# Nanobody mutations against a bacterial calcineurin-like phosphoesterase domain-containing protein

Target sequence: MTTLAVIGDIHAQYHRLNSVLHRIDKEDVDGVLLVGDLGSADLSFSSLRTPERDARYLDSIERVLQMVRSLGVPLLWVPGNHDLSDLEGEGNIDFGTAKIEELVVAGIGGAGPNRFGFCYEWGEDDIRARPEPQADVLLCHCPPANTALDLAMGTHHAGSEAIMERARRHRGFLVCGHIHEAAGAVIIGDCLALNAGALGHPFGRNQVGFICRKDGIDIAIHEDLEANTTSRWERRHA

Starting nanobody, numbered sequentially along the chain: QVQLVETGGGLVQPGGSLRLSCTASGFIFSDYTMTWYRQAPGKQRELVAVIRSIRNSTNYTDSVRGRFTISRDNTKNMVYLQMNSLKPEDTAVYYCNVVGLESWGQGTQVTVSS

Backbone model:
């Protein structure tokens, strides 16, 4: 049995991150996955950058990563669309893969296809052109299009068709964030997809996801620590 | 309220040893993962070592692995850091912390200098 915690759009909300880490610490997790949008709002739009804002943003990234590493378990992450696309750091698997226990995790940072002027945005064909490695978990910032996971403001689907195409071909888990209010999971063919929800503003909550593979069953869990609610989805993997 | 008091720092020559202690109060100590951080001048605070409440499992940052040992005594509400084969780059203020809380003490200074 392998259990991974999943933390959504942190946006340097340290108080909420502390609460979530306290909750994760009570579980015997094998690792943590961060779906992106880790740092402070000092990097909101690329047109507003200064050396001082960049420094505060980078300090916030380092602080977030150090806080999560205090759990003493493996950490894998990707940058979000509000993060630098070339953000360095141990555990960043954008354009790559890594392994936690028996699970291979492949990373896709950033978001698209809409372009708002944030630091890490792409078009659908950028994703279609990327290698598609064999993996058990897709760690994506951007959710698959036209599901409950990409429904913004209850009215608009803001996910990616290219990510949906990958989800339709994937056997295993997909974990995502980006759409702060769309926490939950759906089944897409053989893929169990989870949006962990956000800690960051707007719509941030003390919330956390878990994914677990046990005895040929894939399990996704979402916990809202403020509402004291737990939701669970299952899919037979094999 | 959470209180953390670090002791045991000092001046030591390269290759020397020190044992840091942290006394904790204001929470159920045995239920929480404890950590040591350090902060060198002009640098951000960095994680050094972790001892989890689950199975007392330990982990270390690469630069101290094999030289430092974290341990805990749940009957005394204490966490320790045994530091061996000390190097000048280990010079820092050392802080203990509890996972999920950002309550910091004054820390204890470790200086490794010839």
């Amino acid at each position: 049995m392998t259990t991974l915690a999943v933390i959504g759009d942190i946006h340097a909300q340290y108080h909420r991150l502390n609460s979530v880490l306290h909750r994760i610490d009570k579980e015997d997790v094998d690792g943590v996955l961060l779906v992106g949008d880790l740092g402070s709002a000092d990097l909101s739009f690329s047109s507003l950058r200064t050396p001082e804002r960049d420094a505060r943003y980078l300090d916030s990234i380092e602080r977030v990563l150090q806080m999560v590493r205090s759990l003493g378990v493996p950490l894998l992450w990707v940058p979000g669309n509000h993060d630098l696309s070339d953000l360095e750091g141990e555990g960043n698997i954008d354009f790559g893969t890594a392994k936690i226990e028996e699970l291979v995790v492949a990373g896709i940072g950033g978001a698209g296809p809409n372009r708002f002027g944030f630091c890490y945005e792409w078009g659908e064909d950028d994703i279609r052109a990327r290698p598609e490695p064999q993996a058990d978990v897709l760690l994506c910032h951007c959710p698959p299009a036209n599901t409950a996971l990409d429904l913004a403001m209850g009215t608009h689907h803001a996910g990616s068709e290219a990510i949906m195409e990958r989800a339709r071909r994937h056997r295993g888990f997909l974990v995502c964030g980006h759409i702060h209010e769309a926490a939950g999971a759906v089944i897409i063919g053989d893929c169990l997809a989870l949006n962990a929800g956000a800690l960051g503003h707007p719509f941030g909550r003390n919330q956390v996801g878990f994914i677990c593979r046990k005895d040929g069953i894939d399990i996704a869990i979402h916990e809202d620590l403020e509402a004291n609610t737990t939701s669970r989805w299952e899919r037979r993997h094999a | 309220q959470v209180q953390l008091v670090e002791t045991g720092g000092g001046l030591v020559q390269p290759g020397g040893s020190l044992r840091l202690s942290c006394t904790a109060s204001g929470f159920i100590f045995s239920d929480y993962t404890m950590t040591w951080y350090r902060q060198a001048p002009g640098k951000q605070r960095e994680l050094v070592a972790v001892i989890r409440s689950i199975r007392n499992s330990t982990n270390y940052t690469d630069s101290v692995r094999g030289r430092f040992t974290i341990s805990r005594d749940n009957t005394k509400n204490m966490v320790y850091l045994q530091m061996n084969s000390l190097k000048p780059e280990d010079t820092a203020v050392y802080y203990c912390n509890v996972v999920g809380l950002e309550s910091w003490g004054q820390g204890t200074q470790v200086t490794v200098s010839s």

All structures and effects described here come from computation, not from experiment.

## D31E and Y32L

Together, these CDR1 mutations are predicted to strengthen binding. Asp31 has no stable contact, while the longer Glu31 just grazes target Asp25. Leu32 packs against target His22 as Tyr32 does, but cannot make its hydrogen bond. Framework Gln44 also loses some contact with target Asp59. These contacts do not explain the gain, and neither mutation can be credited alone. This design becomes the parent sequence.

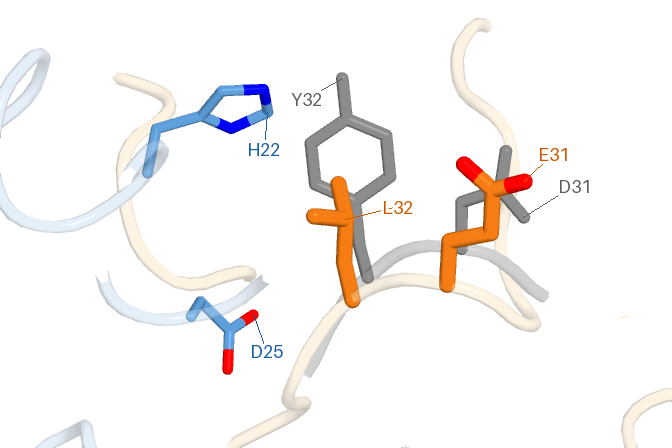
D31E and Y32L near target His22 and Asp25, with old side chains in gray, new ones in orange and target residues in blue. Each close-up shows one of several predicted models, with close polar atoms joined by dashes; a bond that most other predictions lack is treated as absent in the text.

## N59Y

This CDR2 mutation is predicted to be neutral. The nanobody's Asn59 only brushes target Gly72, whereas the tyrosine ring packs against it. Meanwhile, Glu102 in CDR3 loses a hydrogen bond to target His15, which may cancel the benefit. The parent sequence keeps Asn59.

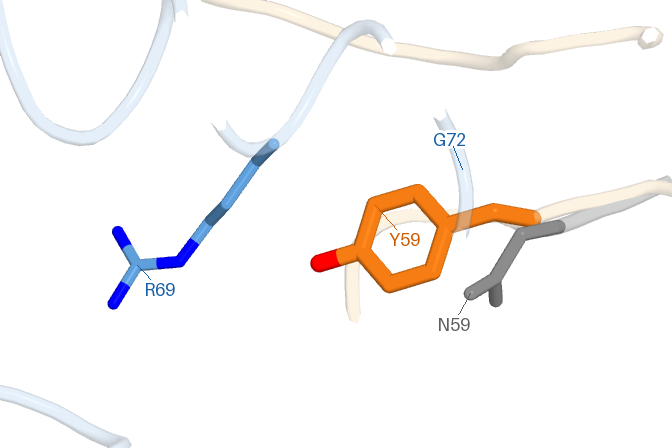
N59Y with target Arg69 and Gly72.

## S53H

The modelled interaction gets stronger with S53H. Ser53 in CDR2 makes no lasting contact, but histidine reaches far enough to hydrogen bond to the backbone of target Asp25, a plausible source of the gain. Other nanobody contacts shift too: Glu102 gains a salt bridge to target Arg63 and stops packing against target Asn18, while Arg52 loses its salt bridge to Asp25. His53 joins the parent sequence.

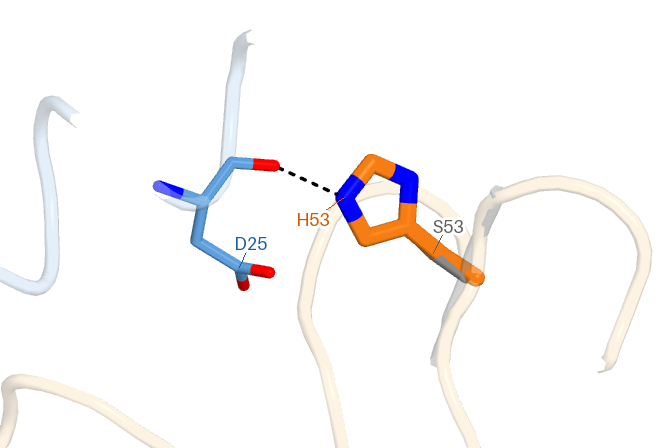
S53H beside target Asp25.

## L32Y and R52H

This pair gives a large predicted loss, and the nanobody can no longer be placed reliably on the target. In the parent sequence, Leu32 packs against target His22, while Arg52 in CDR2 hydrogen bonds to the backbone of target Glu27 and Leu71 and rests against Val73. Histidine has less reach than arginine and is usually uncharged. Since the starting design accommodates Tyr32, R52H is the likelier cause, though it is not tested alone. Neither mutation is kept.

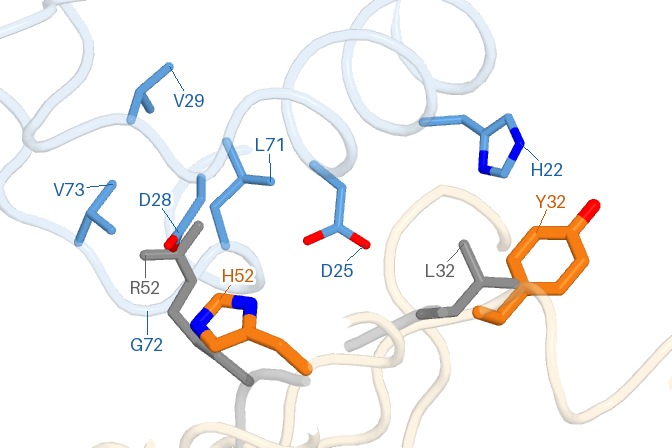
L32Y and R52H with target His22, Asp25, Asp28, Val29, Leu71, Gly72 and Val73.

## T33P

Proline at this CDR1 position is predicted to be strongly deleterious, leaving the binding mode uncertain. Thr33 hydrogen bonds to target Asp25 through its side chain and its backbone. Proline has neither a hydroxyl nor a backbone NH to offer a carboxylate, which probably removes an anchor. Thr33 stays.

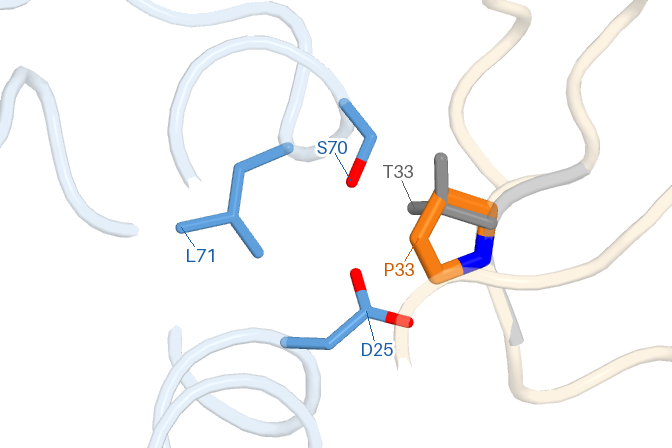
T33P overlaid on the parent sequence's pose, with target Asp25, Ser70 and Leu71.

## I54K

I54K is predicted to weaken binding. A lysine in CDR2 near target Glu27 and Asp28 looks attractive on charge alone, yet it only packs against Asp28, as Ile54 does. The nanobody's Arg55 loses its salt bridge to Asp28 and Arg52 its hydrogen bond to the Glu27 backbone, although Glu102 regains packing against target Asn18. Isoleucine may be better at holding the neighbouring arginines in place, and it is retained.

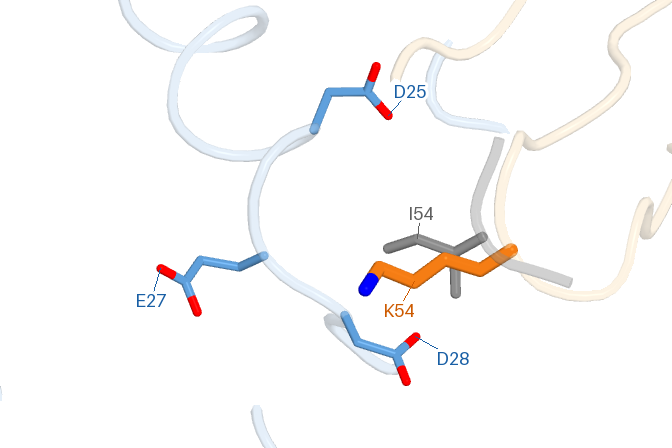
I54K with target Asp25, Glu27 and Asp28.

## G100T

The modelled interaction gets much weaker with this CDR3 mutation. Gly100 lies lightly against target Asn18 and His22. Threonine packs against Asn18, and the nanobody's Arg52 recovers its salt bridge to target Asp25. However, Leu32 comes away from target His22, and Glu102 loses its salt bridge to target Arg63. Glycine may be needed for a close approach to this helix, or for the loop's shape. The mutation is dropped.

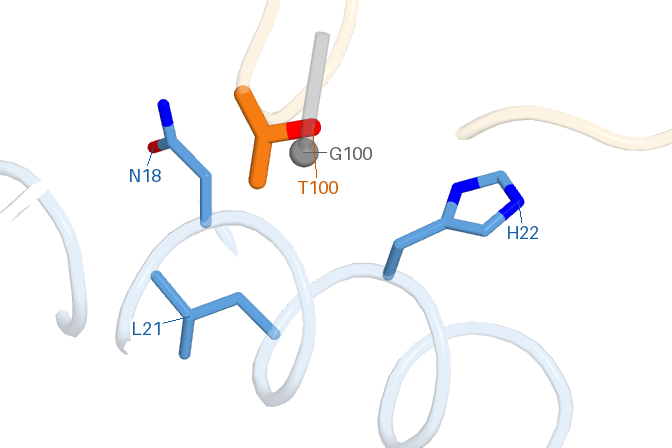
G100T facing target Asn18, Leu21 and His22.

## E31Q and T33L

A large predicted loss follows these CDR1 mutations, and no dependable binding pose emerges. Glu31 has only a glancing contact with target Asp25, whereas Thr33 hydrogen bonds to it. Leucine replaces that hydroxyl with a larger, nonpolar group, a poor partner for a carboxylate. T33L is therefore the main suspect, but the two effects cannot be separated. The parent sequence is unchanged.

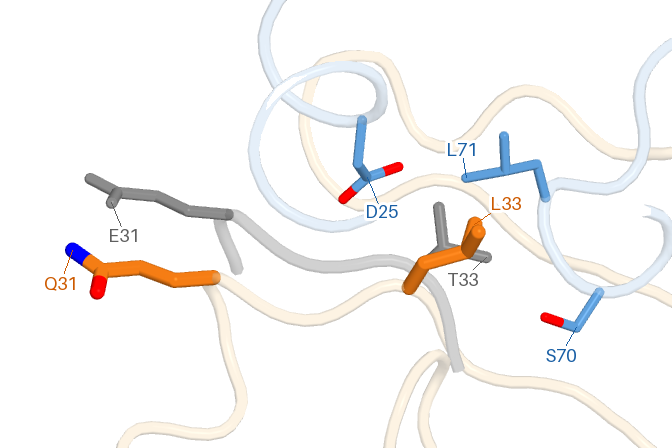
E31Q and T33L with target Asp25, Ser70 and Leu71.

## L32R

L32R is predicted to be beneficial. Leu32 in CDR1 offers only packing against target His22. Arginine preserves that packing, adds a hydrogen bond to His22 and forms a salt bridge with target Asp25. Its long chain and charged tip appear well matched to these residues, which sit about one helical turn apart. In CDR3, Val99 also gains packing against target Leu71, and Glu102 against target Asn18. Arg32 is carried into the parent sequence.

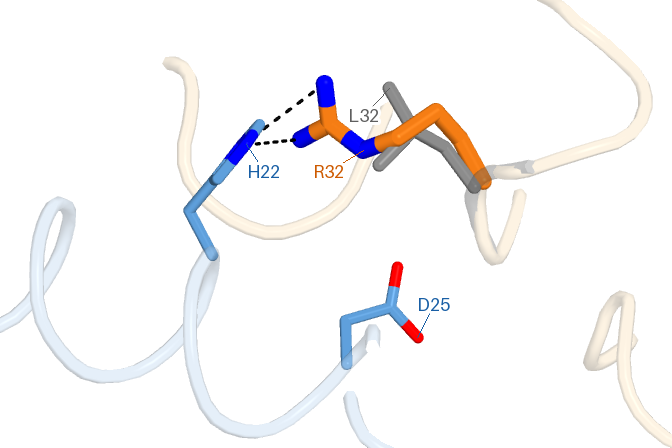
L32R with target His22 and Asp25.

## T35Y

Tyrosine here is predicted to weaken binding severely, and the complex has no well-defined arrangement. Thr35, at the end of CDR1, packs against target Ser70. A ring this large probably cannot fit without pushing the surfaces apart, so threonine remains.

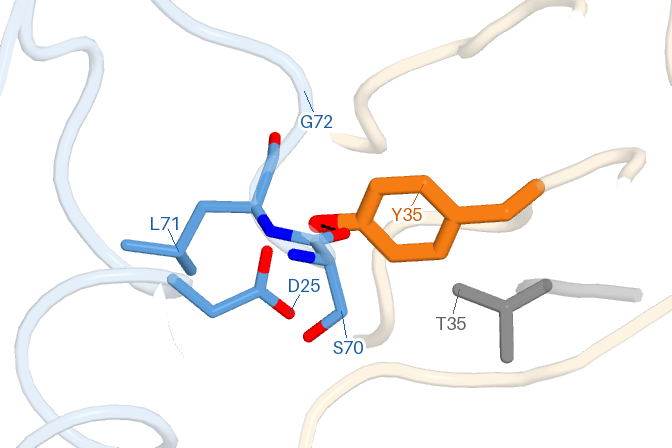
T35Y with target Asp25, Ser70, Leu71 and Gly72.

## I54P

The result of I54P is a large predicted loss. Ile54 packs against target Asp28, while proline keeps no consistent contact. Proline also restricts the backbone and could distort CDR2. Taken with the lysine result, this suggests that isoleucine supports the loop as well as touching the target. The parent sequence keeps it.

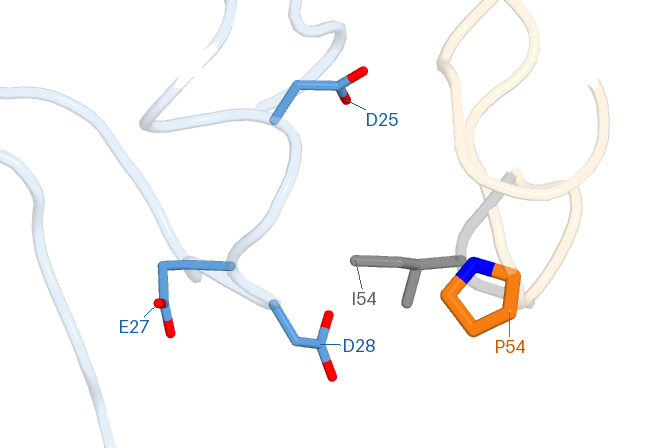
I54P near target Asp25, Glu27 and Asp28.

## T33Y

With T33Y, the modelled interaction is far weaker and the nanobody's placement becomes unreliable. Tyrosine has a hydroxyl, but carries it too far out to be likely to reproduce Thr33's hydrogen bonding to target Asp25. The proline, leucine and tyrosine designs are all consistent with a need for a small hydrogen bond donor here. Thr33 is retained.

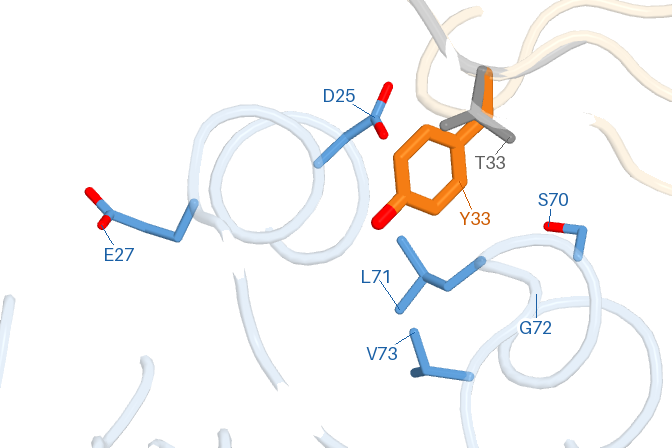
T33Y superimposed on the parent sequence's pose, with target Asp25, Glu27, Ser70, Leu71, Gly72 and Val73.

## V50S

Predicted binding is essentially unchanged by V50S. Val50 in CDR2 packs against target Ser70 and Gly72, while the smaller serine only skims these and Leu71. The nanobody's Arg52 regains its salt bridge to target Asp25, perhaps offsetting the looser fit. Valine stays in the parent sequence.

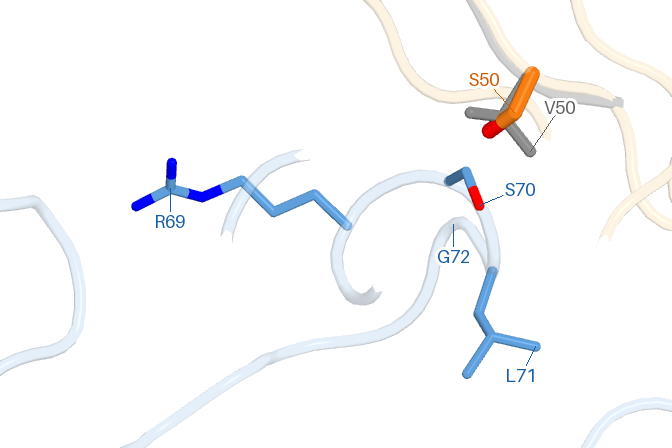
V50S with target Arg69, Ser70, Leu71 and Gly72.

## V99I and G100F

These CDR3 mutations are predicted to be strongly deleterious together. Val99 packs against target Leu21, Asp25, Ser70 and Leu71, but Ile99 makes only faint contact with Asp25 and Ser70. Unlike the lightly touching glycine, Phe100 packs against target Leu21 and His22, and its backbone hydrogen bonds to Asn18.

Elsewhere in the nanobody, Arg52 gains a salt bridge to target Asp25 and Asn59 packs against target Gly72. However, Arg32 loses its His22 packing and Asp25 salt bridge, and Glu102 its hydrogen bond to Asn18. As with G100T, added bulk seems to displace residue 32, though V99I may share the blame. Neither mutation is adopted.

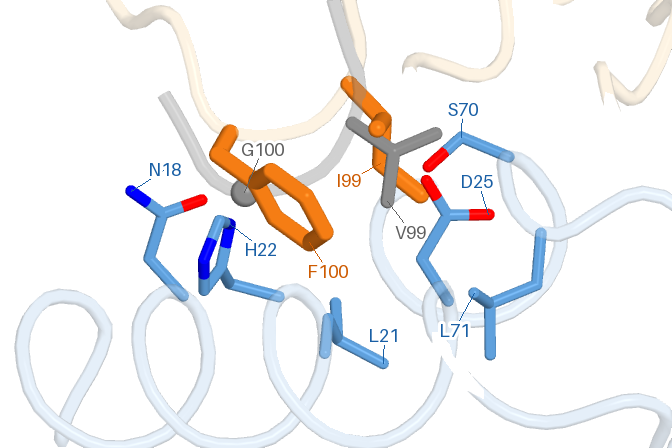
V99I and G100F with target Asn18, Leu21, His22, Asp25, Ser70 and Leu71.

## What this target wants from a binder

The best design carries D31E, Y32R and S53H relative to the start. Its predicted binding is far stronger, and its interface is modelled with confidence.

Final sequence: QVQLVETGGGLVQPGGSLRLSCTASGFIFSERTMTWYRQAPGKQRELVAVIRHIRNSTNYTDSVRGRFTISRDNTKNMVYLQMNSLKPEDTAVYYCNVVGLESWGQGTQVTVSS

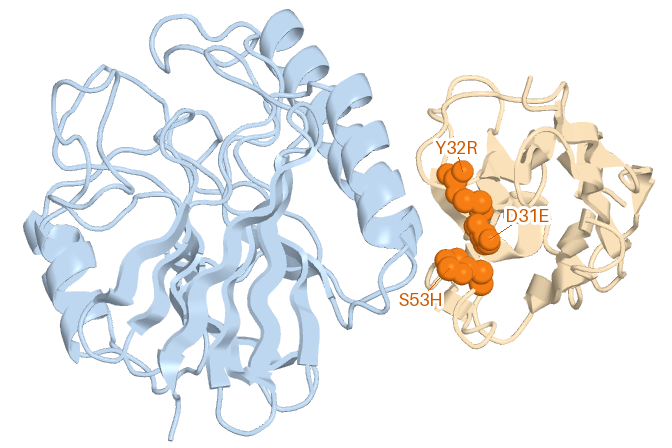
The final complex, with the target in pale blue, the nanobody in pale orange and side chains that differ from the start as orange spheres.

The predictions favor surrounding target Asp25 with hydrogen bond donors: a long, positive Arg32 that also engages target His22, a small Thr33, and His53 reaching the target backbone. In CDR2, they favor keeping Arg52 against target Leu71 and Val73, with nonpolar Ile54 and positive Arg55 at target Asp28.

Around target Ser70, the models favor compact side chains such as Thr35 and Val99, with Gly100 nearby. Framework Gln44, Arg45 and Leu47 extend the interface to target Asp59 and Gln66, and Glu102 meets target Asn18, though none of these is mutated here. Nanobody positions 50 and 59 each tolerate the substitution tried.

The predictions argue against proline at 33 or 54, lysine at 54, and extra bulk at 33, 35 or 100. A new contact is not expected to help if it costs the neighbouring residues theirs.